User: Which surface of this bacterial cupin domain-containing protein does the 69-residue minibinder cover?

Target: MSFENKYEVTSFNADINEFKVQAIFNDSYSKEIQILMPKGSMMQEHSAPAPIIVQVLKGEIDFIIDNKANNLKEFDCIRVKANIAHSLIAKDNSIIRLSLFKNDTFSRVCSVKIKQ

Starting binder: SKEEEALKESIRKQLLAFLEKNPDIYYYMDEEEFEEIVEELYEALKDYEEAELHITDGGEYTIKGIPKN

In silico complex, binder last:
Amino acid sequence: MSFENKYEVTSFNADINEFKVQAIFNDSYSKEIQILMPKGSMMQEHSAPAPIIVQVLKGEIDFIIDNKANNLKEFDCIRVKANIAHSLIAKDNSIIRLSLFKNDTFSRVCSVKIKQ
Amino acid sequence: SKEEEALKESIRKQLLAFLEKNPDIYYYMDEEEFEEIVEELYEALKDYEEAELHITDGGEYTIKGIPKN
């Protein structure tokens, strides 16, 4: 369901028991995502097709671009342009807010059949 | 039912195969969104032998049942 009210109040807070991605806000312009990263967990190298901002709300991560680690602690954030490859390693149990700034992109097509 | 769960499991496998080739969608999709797409694909496949998922980087999507020739 799309967001229908004038406003919404929530928080980025959860127990860090396992790696987990959860969309907290999702509208036509942006997606606000909570990422729970237990110490030692990682997100393999990938890129987003849209600009992102990543902020550490709790804990500590290395945010890696071009084999350079950018160590981010609580309150630190990084802004990344679209299509820049990055990976993440949690140095401590971490709660991360990721803001994905949607743009007019083409859709991808996945064909699903009864017979596999 | 067993038939329902078998079809949904087939749908999950096909969707995961697609997402593994599209990490820019996969890393930003939570479990609830994934299962919602599975449910809608399942509903489409009640009436069609094939369904198409059209999905963007932010998780906006539509599902179309594909008529047989």
């Amino acid at each position: 369901m799309s967001f229908e009210n004038k406003y919404e109040v929530t928080s980025f807070n959860a127990d860090i028991n396992e790696f987990k991605v959860q969309a907290i806000f999702n509208d036509s312009y942006s997606k606000e995502i909570q990422i729970l990263m237990p110490k030692g967990s990682m997100m393999q190298e990938h890129s987003a097709p849209a600009p992102i901002i990543v902020q550490v709300l709790k804990g500590e991560i290395d945010f890696i671009i071009d084999n350079k680690a950018n160590n981010l602690k609580e309150f630190d954030c990084i802004r990344v342009k679209a299509n820049i490859a990055h990976s993440l390693i949690a140095k401590d149990n971490s709660i991360i807010r990721l803001s994905l700034f949607k743009n007019d992109t083409f859709s991808r097509v996945c064909s699903v059949k009864i017979k596999q | 039912s067993k038939e329902e769960e078998a079809l949904k499991e087939s749908i999950r496998k096909q969707l995961l195969a697609f997402l593994e080739k599209n990490p820019d969608i996969y890393y930003y999709m939570d479990e609830e969104e994934f299962e919602e797409i599975v449910e809608e694909l399942y509903e489409a496949l009640k009436d069609y032998e094939e369904a198409e998922l059209h999905i963007t980087d932010g998780g906006e999507y539509t599902i179309k049942g594909i008529p047989k020739n």

Expert: It covers a strand near the target's C-terminus, from R108 to K113, and a neighboring patch that includes K31, I33, H46 and L98. The binder's first strand pairs with the target strand, while its second helix lies on the patch. The structures and binding effects discussed here all come from computation, not measurement.

User: How does the binder variant Y28W stack up against the starting design on predicted binding?

Expert: It falls behind. Y28, in the second helix, packs against the target's I33, H46, A48 and L98, and hydrogen-bonds to H46 and, through a backbone contact, K31. With tryptophan, no reliable binding arrangement emerges. The double ring may be too bulky for this site.

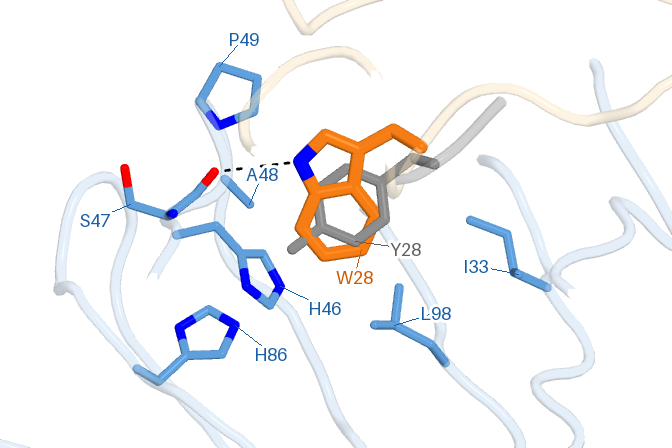
Y28W near the target's I33, H46 and L98, with the old side chain gray, the new one orange and target residues blue. These views use one predicted model apiece and draw its polar contacts as dashes; only those that persist from model to model count as bonds in the text.

User: Does Y28Q raise, lower or preserve predicted binding?

Expert: It lowers it, and the binder's placement becomes uncertain. Glutamine can still form hydrogen bonds, but it probably lacks the flat ring surface that tyrosine lays against the target's I33 and L98.

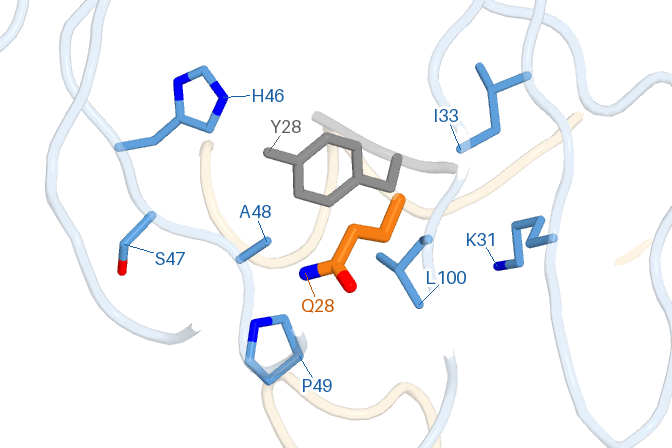
Y28Q with the target's K31, I33, H46 and L100.

User: I would like to know how I55A compares with the best design so far in predicted affinity.

Expert: It falls short. I55, in the first strand, makes a backbone hydrogen bond with the target's R108. Alanine could make that bond too, yet the modelled complex is unreliable. The larger hydrophobic side chain may be needed to hold the binder's strand in position.

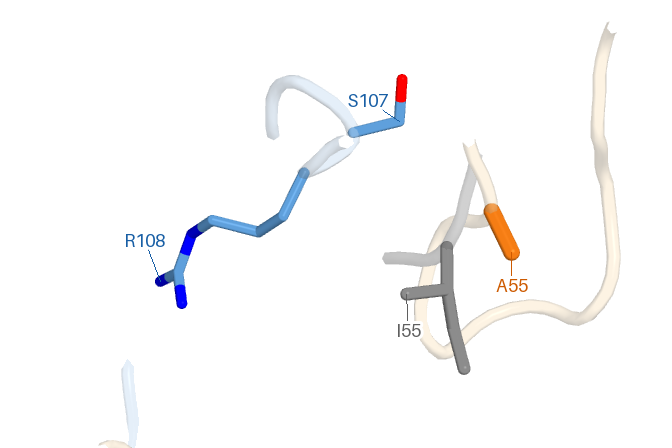
I55A laid onto the earlier design's pose, beside the target's S107 and R108.

User: Is D30T expected to enhance binding?

Expert: No, it is predicted to reduce it. D30, in the loop after the second helix, rests against the target's Q22 and hydrogen-bonds to the backbone of A23. The threonine variant has no well-defined docking, perhaps because a branched, neutral side chain cannot reproduce aspartate's bond.

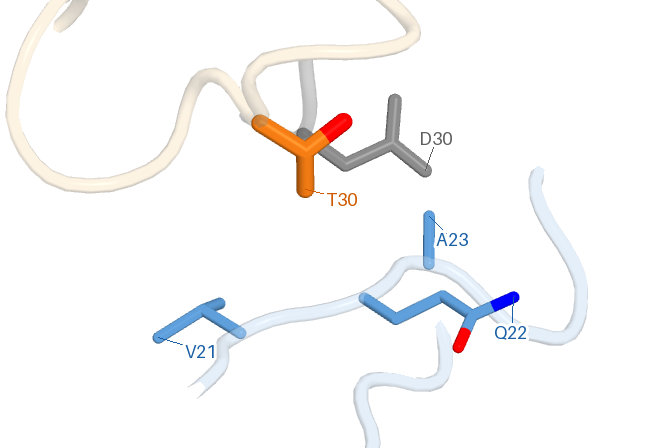
D30T beside the target's V21, Q22 and A23.

User: Where does H54Y stand on predicted binding?

Expert: Roughly level with the starting design, which remains the best so far. Histidine and tyrosine both pack against the target's V109 from the first strand, so either ring seems to serve.

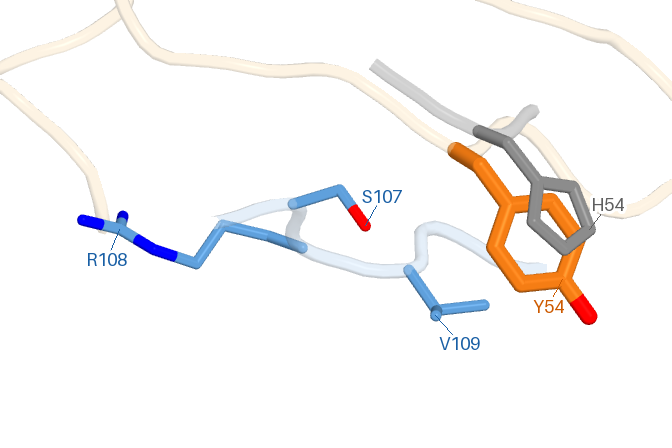
H54Y with the target's S107, R108 and V109.

User: Which way does E33M move predicted binding, if at all?

Expert: Down. E33, in the third helix, hydrogen-bonds to the target's N26 and forms a salt bridge with K31. Methionine has similar reach but no carboxylate, which plausibly explains why the variant cannot be placed with confidence.

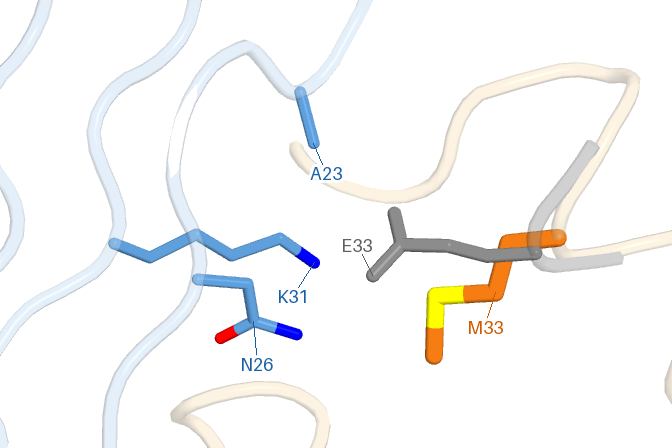
E33M near the target's A23, N26 and K31.

User: How does D30E compare in expected affinity?

Expert: It is predicted to be weaker, with no dependable bound structure. Glutamate keeps the charge but may overshoot the target's A23 backbone. Together with D30T, this suggests that the loop depends on aspartate's particular geometry.

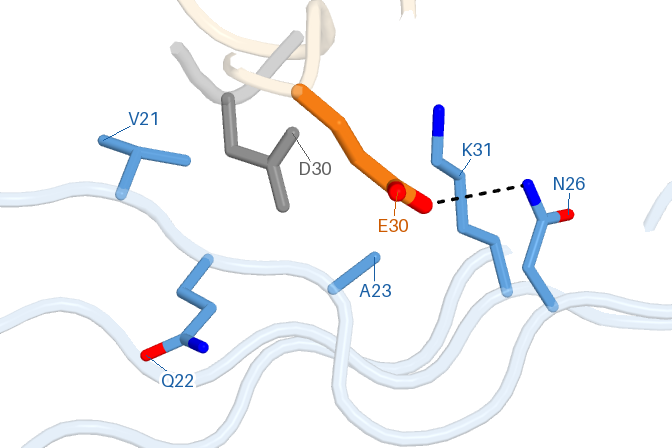
D30E near the target's Q22, A23, N26 and K31.

User: Does D24W strengthen predicted binding?

Expert: No, it stays about the same, and the replacement is not kept. D24, in the second helix, touches the target's P49 and forms a salt bridge with R108. Tryptophan loses the bridge but packs against P49, R108 and C110, which may compensate. The binder also shifts: its I11 and Q14 move from the target's V112 to I114, Q14 loses its bond to the K113 backbone, and its L7 reaches Q116.

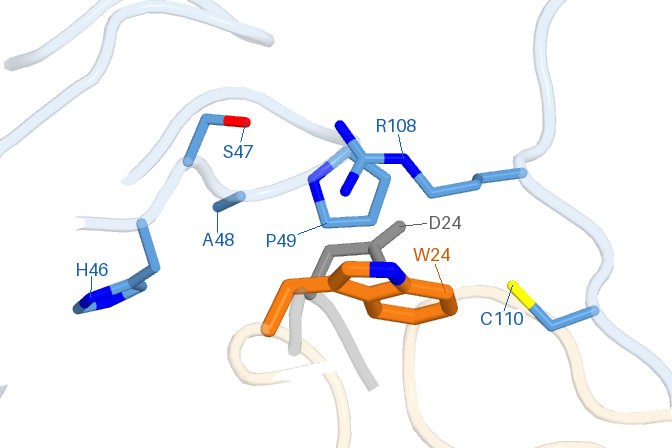
D24W with the target's P49, R108 and C110.

User: How does Y26K stack up on predicted binding?

Expert: It comes out ahead and becomes the best design so far. Y26, in the second helix, has no consistent contact with the target, and lysine only grazes the target's Q44. Elsewhere, the binder's D57 ends up near the target's D104, a pairing of like charges. These contacts do not explain the gain.

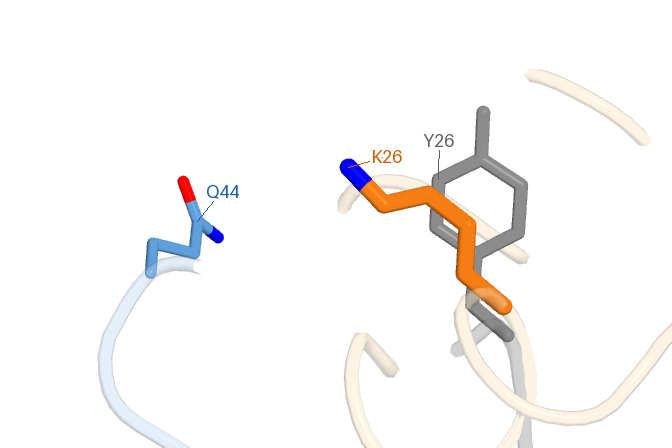
Y26K beside the target's Q44.

User: With Y26K carried forward, does G59S raise, lower or preserve predicted binding?

Expert: It lowers it sharply. G59, in the second strand, just brushes the target's K31, and with serine the docking is unresolved. Glycine may permit a backbone shape or close fit that a side chain disrupts.

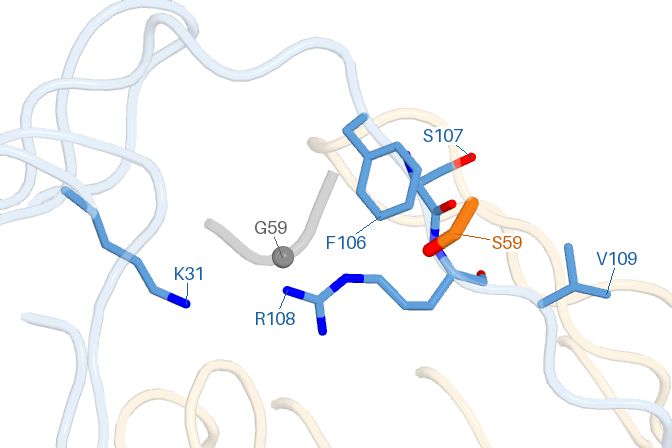
G59S laid onto the earlier design's pose, near the target's K31, F106 and R108.

User: How does I55D compare with the best design so far in predicted affinity?

Expert: It falls far short. No trustworthy complex shows the backbone bond to the target's R108 surviving. Aspartate is charged and a poor strand former, and, as with alanine, losing isoleucine's hydrophobic bulk may unsettle the binder's strand.

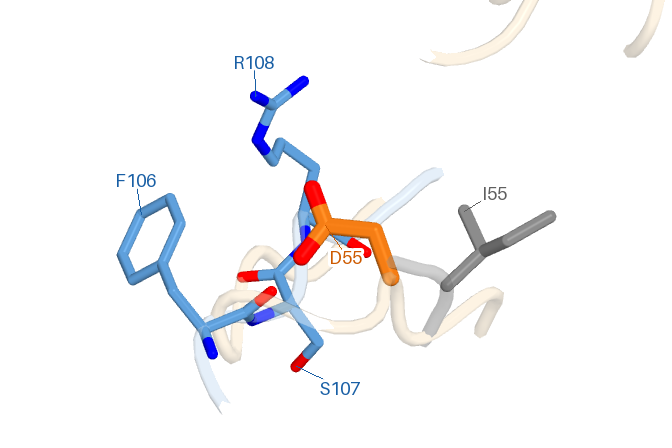
I55D laid onto the earlier design's pose, beside the target's F106, S107 and R108.

User: Is L53Y predicted to enhance binding?

Expert: No, it greatly reduces it. L53, in the first strand, both pairs backbones with the target's C110 and packs against it. The variant's position on the target is unclear, possibly because a long, rigid ring crowds the paired strands.

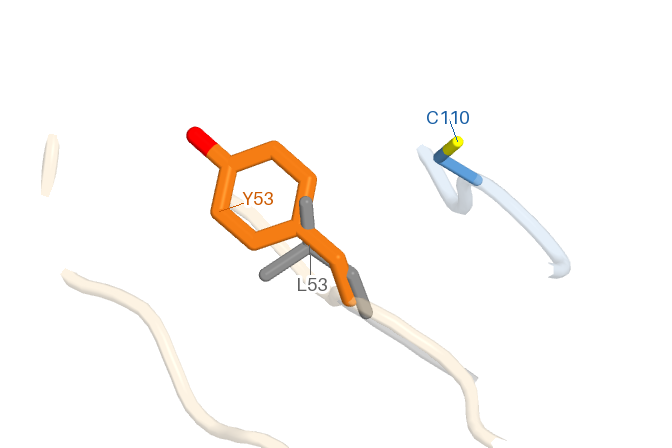
L53Y beside the target's C110.

User: Where does E49M stand on predicted binding?

Expert: Far behind. E49, in the loop before the first strand, packs against the target's I114 and makes a backbone hydrogen bond with it. Methionine could in principle do both, so the contacts do not explain why no convincing complex appears.

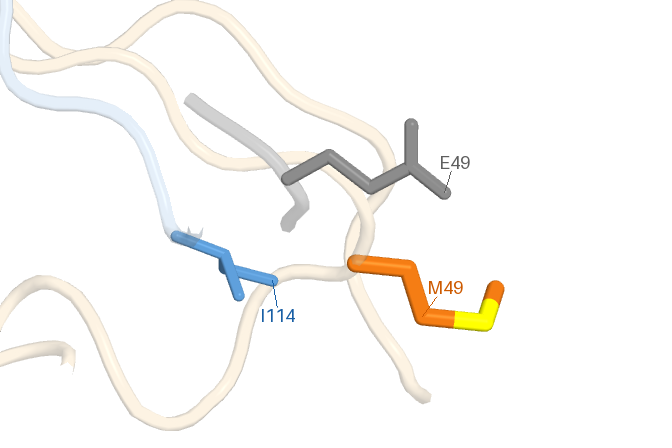
E49M laid onto the earlier design's pose, beside the target's I114.

User: What does Y28H do to predicted binding?

Expert: It raises it substantially, making Y26K/Y28H the best design so far. In the Y26K design, Y28 packs against the target's I33, L98 and L100 and hydrogen-bonds to H46. Histidine keeps I33, L100 and the backbone bond involving K31, while giving up L98 and the H46 bond. The gain therefore does not come from added contacts. Given the earlier tryptophan and glutamine variants, a compact aromatic ring may simply fit best.

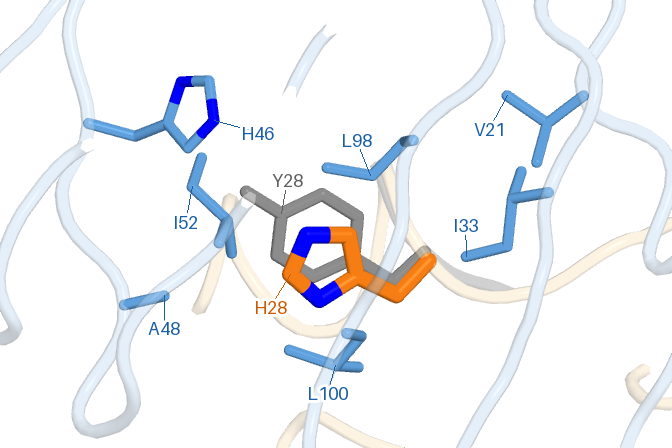
Y28H among the target's I33, H46, L98 and L100.

User: How does E50D compare with Y26K/Y28H in predicted affinity?

Expert: It is much weaker and lacks a reliable docked structure. E50, at the start of the first strand, hydrogen-bonds to the target's S111 and lies against K113. Aspartate keeps the charge but may be too short for those contacts, and it generally suits strands less well.

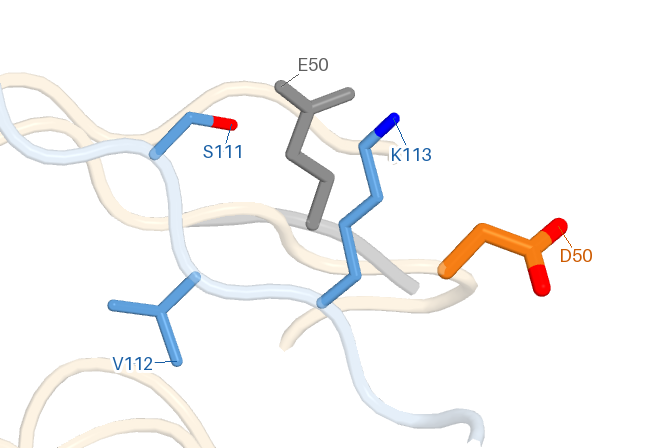
E50D laid onto the earlier design's pose, with the target's S111, V112 and K113.

User: Does D57V enhance predicted binding?

Expert: No, it reduces it. In the loop between the binder's strands, aspartate and valine both pack against the target's P49. The binder's H28 gains contact with the target's L98, while its D24 loses contact with A48. These changes give no clear cause, though branched valine may suit the turn poorly.

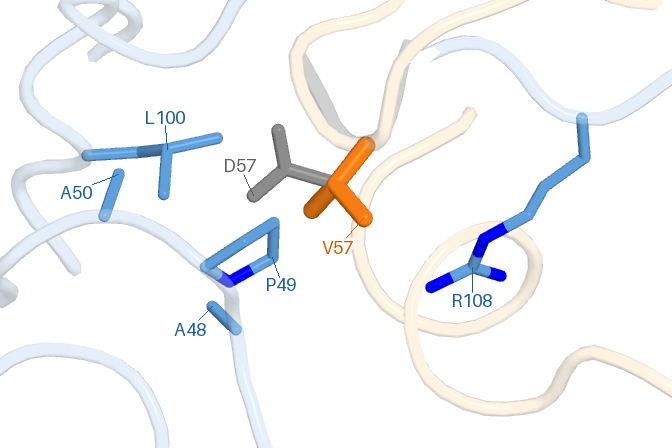
D57V near the target's A48, P49 and R108.

User: How does D24L stack up on predicted binding?

Expert: It lands far behind. Here D24 packs against the target's A48 and forms the salt bridge with R108, whereas leucine only skims N103. The binder shifts, and its first helix trades the target's V112 and K113 for I114 and Q116, as with D24W. Leucine seems to lose the bridge without the compensating packing that tryptophan finds, although the two replacements are made in different backgrounds.

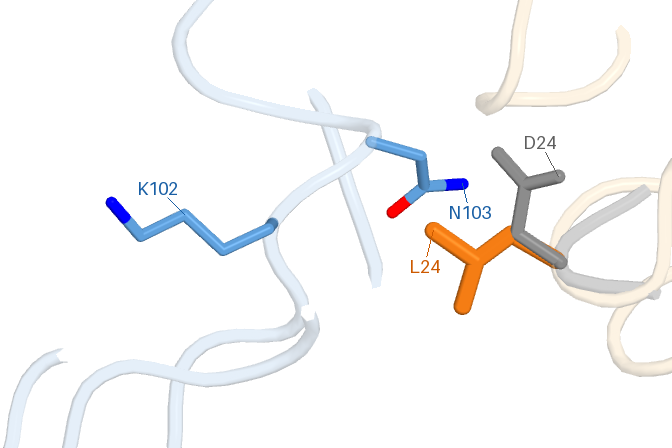
D24L with the old binder laid onto the new pose, near the target's K102 and N103.

User: Which design is best overall?

Expert: Y26K/Y28H, which has a confidently modelled interface and is predicted to bind far better than the starting design.

Final binder: SKEEEALKESIRKQLLAFLEKNPDIKYHMDEEEFEEIVEELYEALKDYEEAELHITDGGEYTIKGIPKN

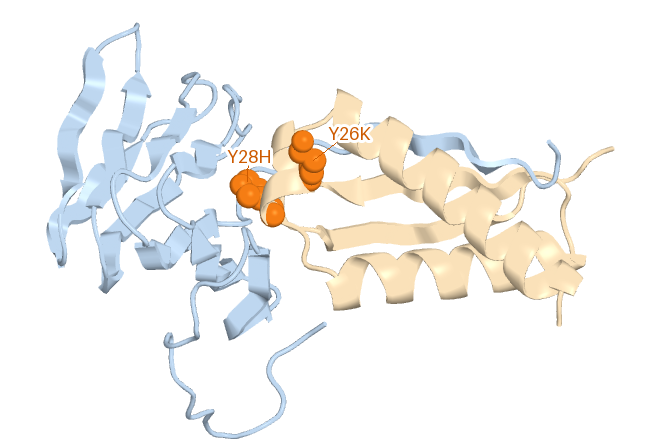
The final complex, with the target pale blue, the binder pale orange and the Y26K/Y28H side chains as orange spheres.

User: What does this target want from a binder?

Expert: The predictions favor backbone pairing from the binder's I55, L53, A51 and E49 to the target's R108, C110, V112 and I114, with the binder's I11, F18, L41 and L45 packed along that stretch. They favor leucine at binder position 53, isoleucine at 55 and glycine at 59, while 54 accepts histidine or tyrosine. Facing the target's I33 and L100, position 28 does best with the small histidine ring. Lysine is preferred to tyrosine at 26, for unclear reasons.

The favored acidic contacts join the binder's D24, D30, E33 and E50 to the target's R108, A23 backbone, K31 and S111, respectively, and the binder's E49 and D57 are also worth keeping. The predictions argue against changing side-chain length at 30 or 50, putting tryptophan or glutamine at 28, and swapping these acids for hydrophobic residues, of which only tryptophan at 24 breaks even.